The starting design was a 66-residue, three-helix minibinder against cofilin from the fungal family Phanerochaetaceae. All structures and binding outcomes here were computed, and none was measured.

Target sequence: MSSGVSVADECITVYQELMRRRHKYVVFGLNAQFTEIVVLKKSEEQDYEVFLKEFPPDQCRWAVYDLEYSTDDGGKRNKVVFVYWSPGNSSVKQRMVYSASSNTFKARLGVALEVQGNDEDDLEFVNGESPCLPTYDKI

Starting design: GSMSEREMLDFFYENDDAFDEMDRILKDGYDEDAIEEAFRIFEDIFKDHPDDLEKLKDLFYKVIRR

This is the structural model for those sequences.
Amino acid sequence: MSSGVSVADECITVYQELMRRRHKYVVFGLNAQFTEIVVLKKSEEQDYEVFLKEFPPDQCRWAVYDLEYSTDDGGKRNKVVFVYWSPGNSSVKQRMVYSASSNTFKARLGVALEVQGNDEDDLEFVNGESPCLPTYDKI
Amino acid sequence: GSMSEREMLDFFYENDDAFDEMDRILKDGYDEDAIEEAFRIFEDIFKDHPDDLEKLKDLFYKVIRR
């Protein structure tokens, strides 16, 4: 058993598959021992409301979502949004471990755009607004 | 200095029972007496390392404020 939190190889593999548009979204979480970040679900479901149901009110999650948007010239673009879900009804231990792990996980994946959700209204921001053009914020 | 992010993650793993007890104490809310009782668990662990206890408290307050 390794010390600290690790990122399972599958997390990297399925994230790369999403970057090649083979998944619409992927959900991640810690294993039961809080030692490793693992893939919990990968999905082709296009409806954003289905994606929102992946975020339980009493458990933390991470996710990546391949958000499609329209540009001013009528073209279509995609932007990968990283979601960090940390609801107030989850345990203190879980929230602290997820909070402490998030920067390492983001860096390991190489994500550019993050949204944090503490309740469902926080994630409605992504659904109800066209995202801005990506700002480069790699560490 | 104080614990790095990786050292803090190792601390979570090595002290699982203490964090389970913290969750039990805080089950009904975050009033000041409950928070004080919860952090009493860690006082012996950090008696010679007050900066590390402070970092743990900072992380705690970061997560409960959200």

The binder's first and third helices lay against a target helix bearing Val92, Lys93, Arg95 and Met96. Binder residues Phe12, Phe19, Leu56, Leu59, Phe60 and Val63 gathered around that methionine, while Asp16 and Asp20 formed salt bridges with the lysine. The first helix also reached the target's N-terminal segment.

## Candidate 1: positions 5 and 9

The first candidate had leucine in place of Glu5 and glutamine in place of Leu9. Both original residues touched target Ala100, and Leu9 also met target Val5. Predicted affinity fell. Leu5 kept its predecessor's contact, while Gln9 traded target Ala100 for Gly4 and a hydrogen bond to Ser101, perhaps poor compensation for nonpolar packing.

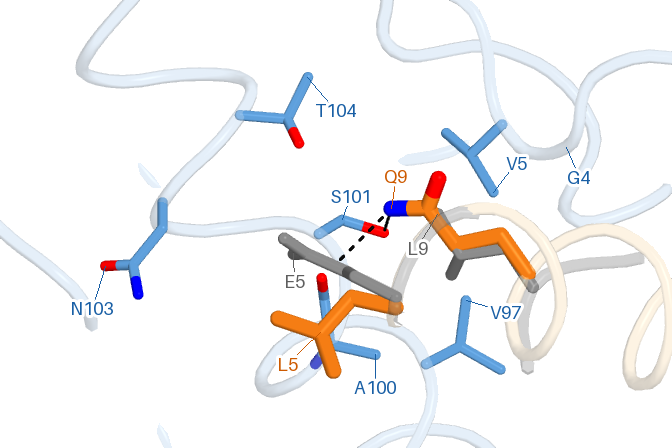
Leu5 and Gln9 near target Val5, Ala100 and Ser101, with old side chains gray, new ones orange and target residues blue. Only one of the repeated predictions is pictured each time, with dashes for its possible hydrogen bonds; some don't hold up in repeat predictions, and the text doesn't count them.

## Candidate 2: positions 9 and 56

Alanine in place of Leu9 shortened the side chain facing target Val5 and Ala100, and methionine in place of Leu56 altered a contact with target Met96. Predicted affinity held about level, so the starting design was kept. The binder shifted, with Ala9 meeting target Gly4 and Met56 spanning target Met1 and Met96. New contacts may have offset those lost.

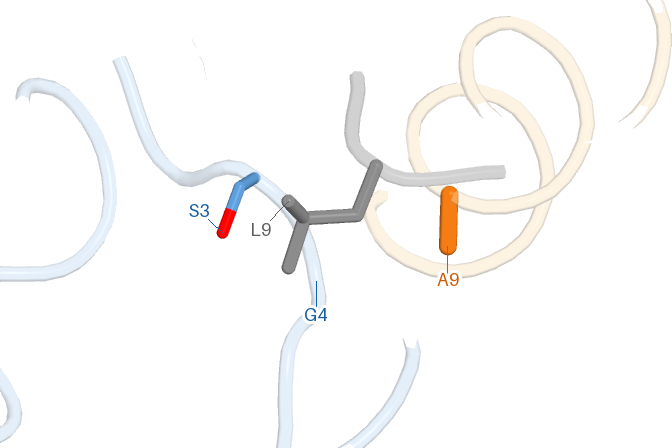
Alanine in place of Leu9 near target Ser3 and Gly4, with the old binder laid onto the new pose.

## Candidate 3: positions 26 and 64

Alanine in place of Leu26 and proline in place of Ile64 changed residues that only grazed target Val92 and Arg95, respectively. Predicted affinity fell sharply, and no reliable complex emerged. Such light contacts hardly explained this; proline may have disrupted the third helix, or alanine loosened the binder's core.

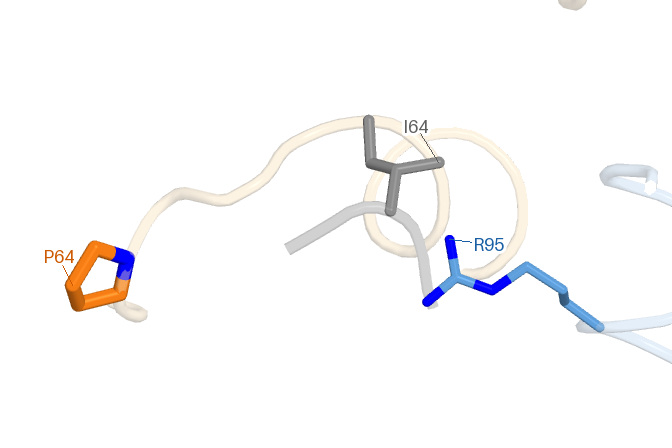
Proline in place of Ile64 near target Arg95, overlaid on the earlier pose.

## Candidate 4: positions 23 and 59

This candidate carried methionine in place of Asp23 and isoleucine in place of Leu59. The aspartate had hydrogen-bonded to the backbone of target Val92 and Lys93, and the leucine had touched target Met96. There was a steep fall in predicted affinity, with the binder's placement uncertain. A carboxylate suits the exposed backbone amides at a helix's start, and methionine probably could not fill that role.

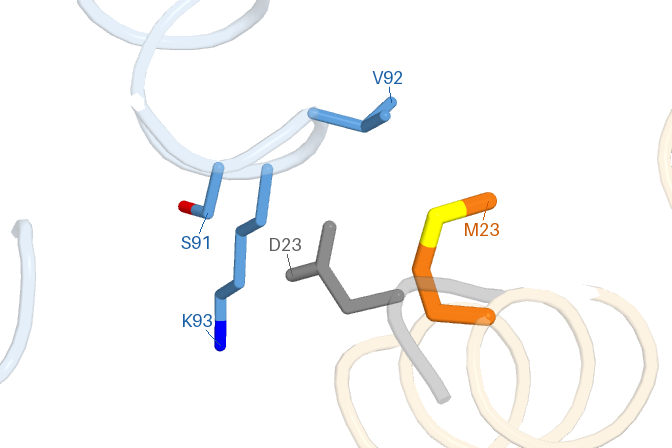
Methionine in place of Asp23 beside target Ser91, Val92 and Lys93.

## Candidate 5: positions 23 and 59

Glycine in place of Asp23 and asparagine in place of Leu59 altered the same contacts with the target's backbone and Met96. Predicted affinity again fell far, leaving no dependable pose. Losing Asp23 was a plausible common cause, although both candidates also changed Leu59.

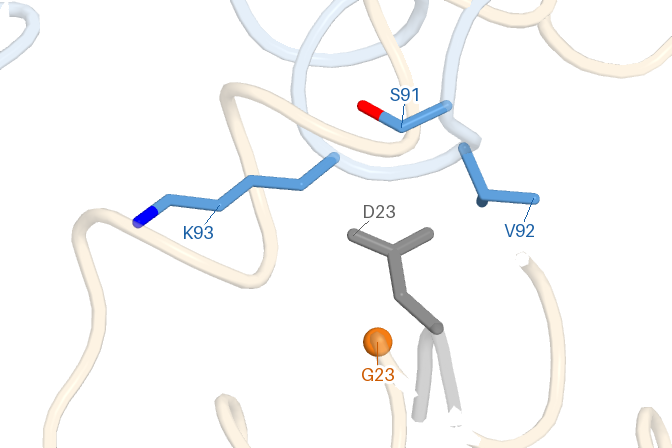
Glycine in place of Asp23 near target Val92 and Lys93, overlaid on the earlier pose.

## Candidate 6: positions 9 and 16

Phenylalanine in place of Leu9, beside target Val5 and Ala100, came with glutamate in place of Asp16, a partner of target Lys93. The pair lowered predicted affinity. Glu16 kept the salt bridge, and Phe9 reached target Leu30, Phe34, Thr35 and Val97 while leaving Ala100. The contacts offered no clear explanation.

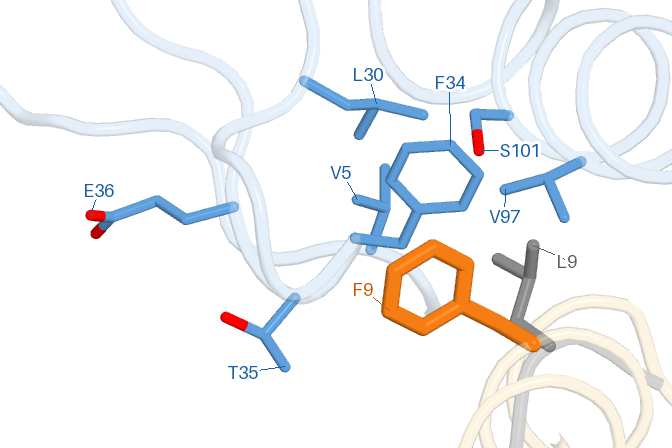
Phenylalanine in place of Leu9 among target Val5, Leu30, Phe34 and Val97.

## Candidate 7: positions 10 and 19

Next came leucine in place of Asp10, which hydrogen-bonded to target Ser3 and Gly4, and tyrosine in place of Phe19, which lay against target Lys93 and Met96. Predicted affinity declined. Leu10 made no lasting contact, and neither Tyr19 nor binder Phe12 held target Met96, suggesting a loosened nonpolar cluster.

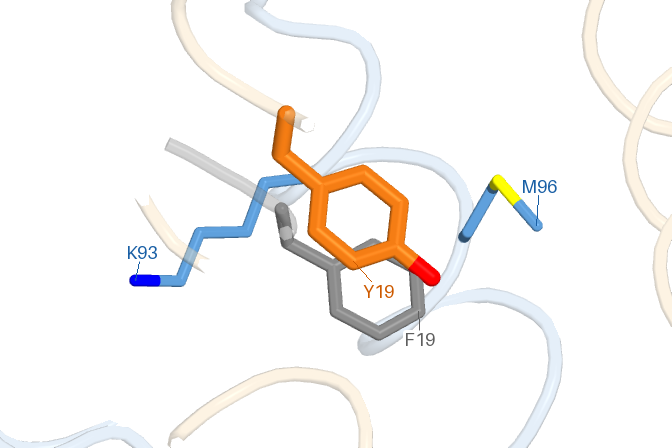
Tyrosine in place of Phe19 beside target Lys93 and Met96.

## Candidate 8: positions 63 and 66

Glutamate in place of Val63 changed a residue resting on target Arg95 and Met96, and histidine in place of Arg66 changed one touching target Gln116. Predicted affinity dropped steeply, and the binder could not be placed reliably. A charge at the edge of the nonpolar cluster was a likely cause.

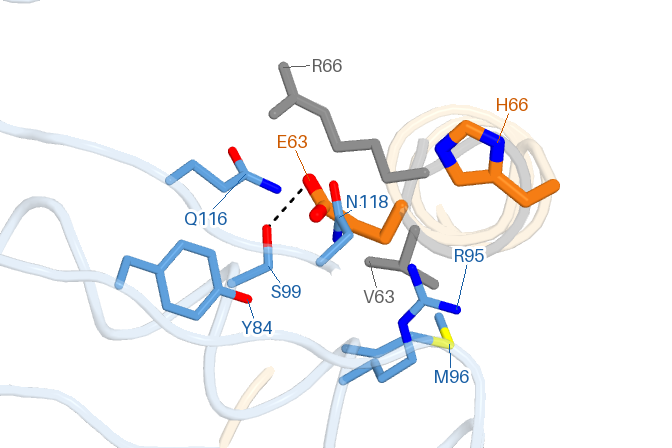
The Glu63 and His66 substitutions near target Arg95, Met96 and Gln116.

## Candidate 9: positions 22 and 66

Phenylalanine in place of Met22, which only brushed target Val92 and Met96, accompanied glutamine in place of Arg66, which touched target Gln116. Predicted affinity rose, and this became the best design so far, with both substitutions carried forward. Phe22 settled against target Val92 and Met96, whereas Gln66 had no stable partner, so fuller nonpolar packing seemed the likelier source.

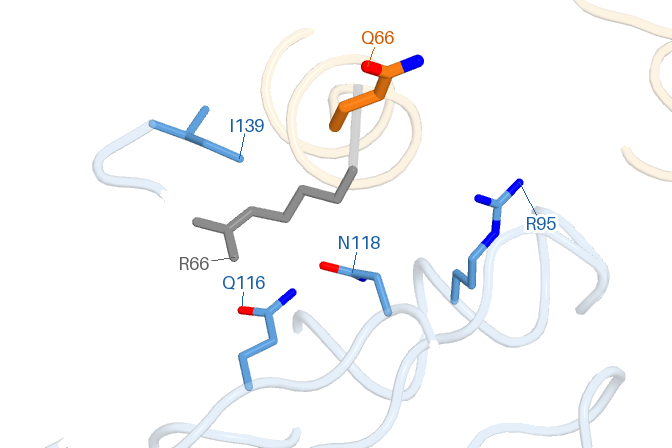
Glutamine in place of Arg66 near target Arg95, Gln116 and Asn118.

## Candidate 10: positions 9 and 10

Valine went in place of Leu9, which touched target Val5 and Ala100, and glutamine in place of Asp10, which hydrogen-bonded to target Gly4. Relative to candidate 9, predicted affinity fell. Val9 retained only target Val5, and Gln10 scarcely reached target Gly4; either loss could have contributed.

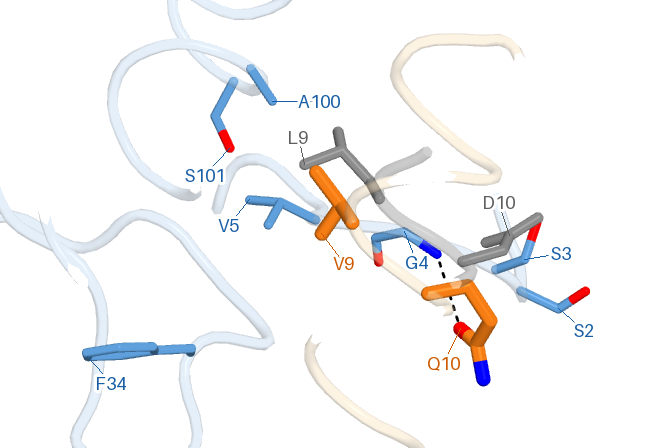
The Val9 and Gln10 substitutions near target Gly4, Val5 and Ala100.

## Candidate 11: positions 10 and 22

Glutamate in place of Asp10 lengthened the partner of target Gly4, while isoleucine in place of Phe22 shrank the side chain on target Val92 and Met96. A rise in predicted affinity made this the best design so far, and both substitutions were kept. Glu10 had no steady contact, and Ile22 touched only target Val92. The binder shifted, however, bringing its Phe42 onto target Met96 and its Tyr30 into a hydrogen bond with the backbone of target Gly88. The gain may have come from this reseating.

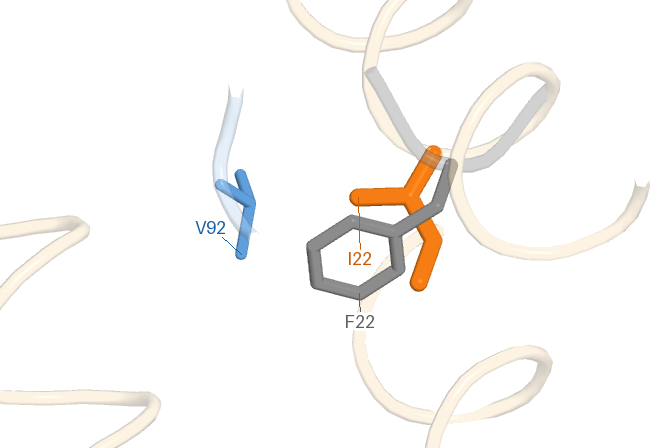
Isoleucine in place of Phe22 beside target Val92, with the old binder laid onto the new pose.

## Candidate 12: positions 9 and 59

Tryptophan in place of Leu9, now against target Gly4 and Val97, was paired with alanine in place of Leu59, against target Met96. Predicted affinity fell far below that of candidate 11. Trp9 made broad contact with the target's N-terminus, but Ala59 hardly reached target Met96. Gains at the rim probably could not repay weaker central packing.

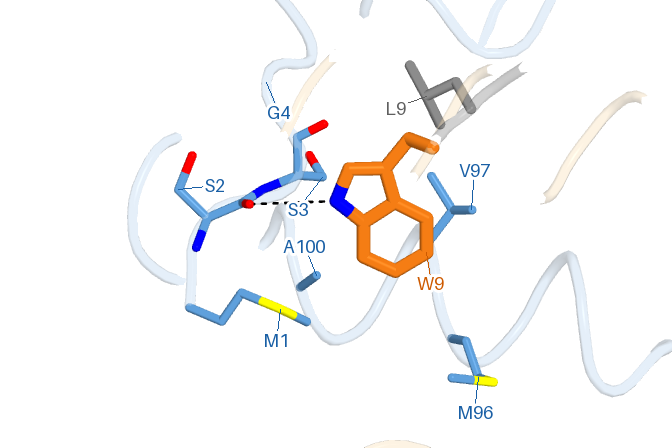
Tryptophan in place of Leu9 near target Met1, Ser3, Val97 and Ala100.

## Candidate 13: positions 30 and 42

Arginine in place of Tyr30 changed a hydrogen-bond partner of target Gly88 and Arg95, and aspartate in place of Phe42 changed a neighbor of target Met96. The fall in predicted affinity was large, with no trustworthy pose. Arg30 may have repelled target Arg95, while Asp42 put charge into nonpolar surroundings.

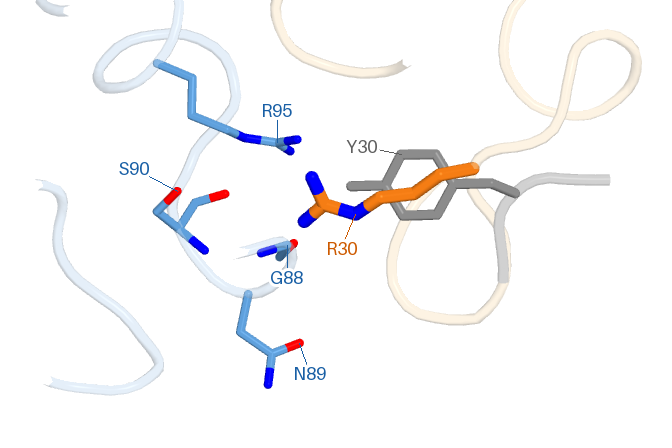
Arginine in place of Tyr30 near target Gly88 and Arg95, overlaid on the earlier pose.

## Candidate 14: positions 12 and 65

Methionine stood in place of Phe12, which covered target Lys93, Met96 and Val97, and tyrosine in place of Arg65, which had no regular contact. Predicted affinity fell markedly. Tyr65 stayed unengaged, Met12 lost target Lys93, and binder Tyr30 lost its bond to target Gly88. The phenyl ring may have helped set the binder's position.

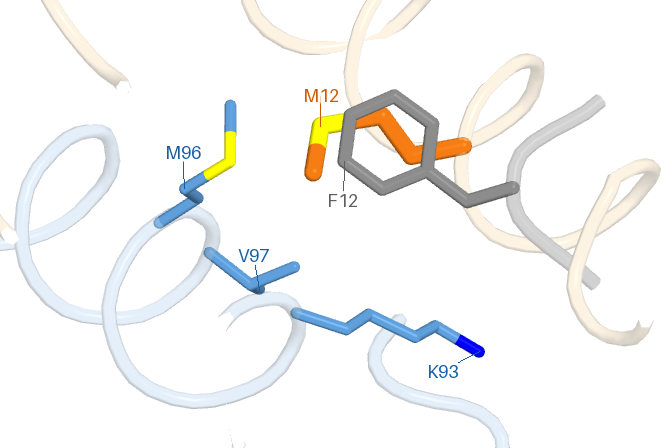
Methionine in place of Phe12 beside target Lys93, Met96 and Val97.

## Candidate 15: positions 16 and 60

This candidate combined glutamine in place of Asp16, salt-bridged to target Lys93, with tyrosine in place of Phe60, seated on target Val92 and Met96. Predicted affinity plunged, and the complex was poorly defined. The missing charge, a buried hydroxyl or both could have been responsible.

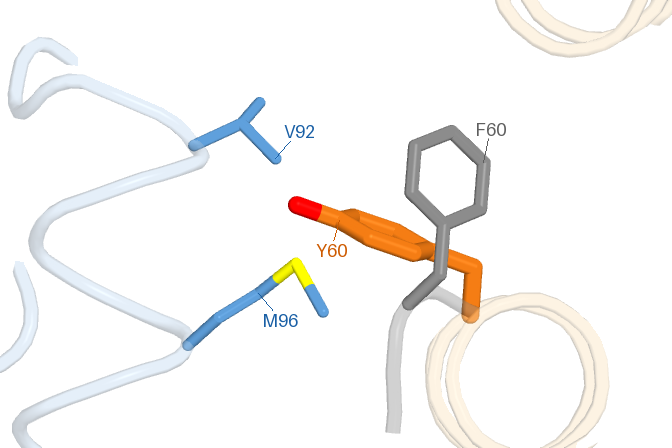
Tyrosine in place of Phe60 near target Val92 and Met96, overlaid on the earlier pose.

## Candidate 16: positions 12 and 63

Tyrosine in place of Phe12 and glutamate in place of Val63 altered two residues flanking target Met96. No convincing pose accompanied the large fall in predicted affinity. Glu63 was shared with candidate 8, strengthening the suspicion that charge fitted poorly there.

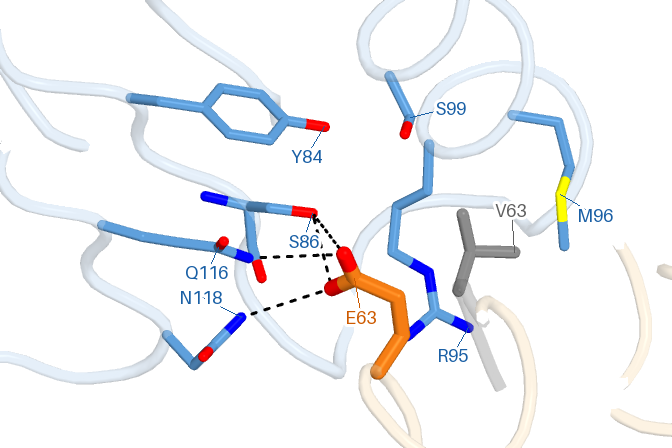
Glutamate in place of Val63 near target Arg95, Met96 and Ser99.

## Candidate 17: positions 12 and 16

Tyrosine in place of Phe12 returned with alanine in place of Asp16; both original residues contacted target Lys93. Predicted affinity fell. Ala16 lost the salt bridge, and Tyr12 kept target Lys93 and Val97 but not Met96. The drop was milder than in candidate 16, suggesting that Glu63 had added to that loss.

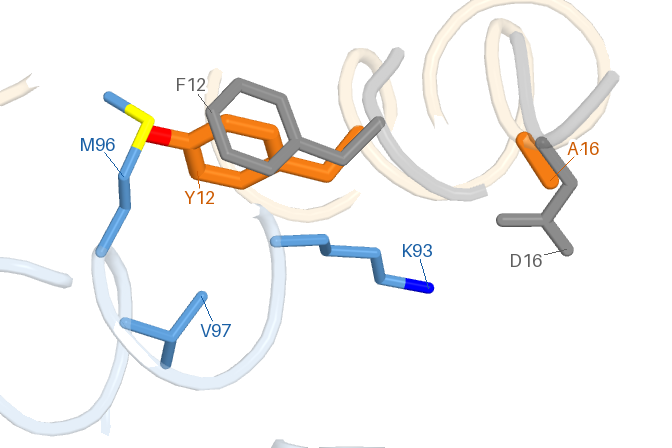
The Tyr12 and Ala16 substitutions near target Lys93, Met96 and Val97.

## Candidate 18: positions 5 and 66

Valine went in place of Glu5, which touched target Ser3 and Gly4, and threonine in place of Gln66, which by now hydrogen-bonded to target Ser86 and touched Asn118. Together they greatly lowered predicted affinity. Val5 moved to target Val97, Thr66 only skimmed target Gln116 and Asn118, and binder Tyr30 and Ile64 each lost a contact. The shorter side chains probably could not span the interface's edges.

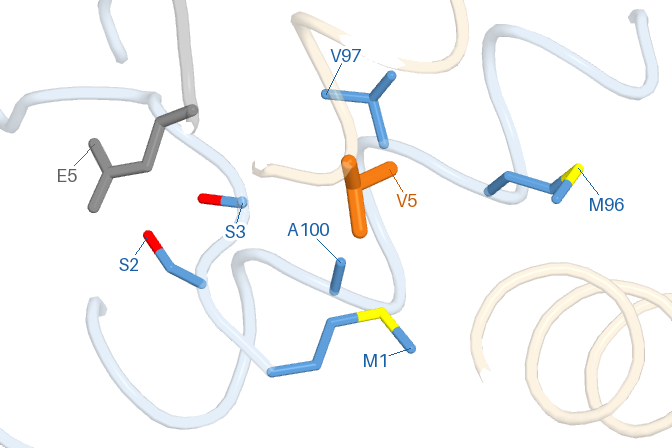
Valine in place of Glu5 near target Ser3 and Val97, with the old binder laid onto the new pose.

## The final design and what the predictions favored

Candidate 11 was best overall, with predicted affinity far above the start and a confidently modelled interface. It carried glutamate in place of Asp10, isoleucine in place of Met22 and glutamine in place of Arg66.

Final design: GSMSEREMLEFFYENDDAFDEIDRILKDGYDEDAIEEAFRIFEDIFKDHPDDLEKLKDLFYKVIRQ

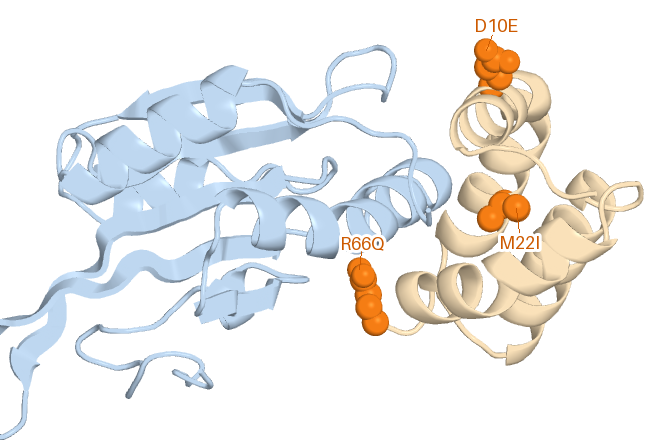
The final complex, with the target pale blue, the binder pale orange and side chains differing from the start as orange spheres.

Because substitutions came in pairs, individual roles remained inferences. The predictions favored a nonpolar cradle for target Val92, Met96 and Val97, built from binder Phe12, Ile22, Phe42, Leu56, Leu59, Phe60, Val63 and Ile64. Around it they favored an acid at binder position 16 and phenylalanine at 19 for target Lys93, and aspartate at 23 for the start of the target helix. Long hydrogen-bonding side chains at binder positions 30 and 66 suited the loop containing target Ser86 and Gly88.

Designs fared worse in the predictions when they put charge or hydroxyls into the cradle, shortened binder Leu59, removed Asp23 or placed proline in the third helix. Aromatics at binder position 9 added contacts without a predicted gain, so the predictions favored preserving the packing around target Met96 over enlarging the rim.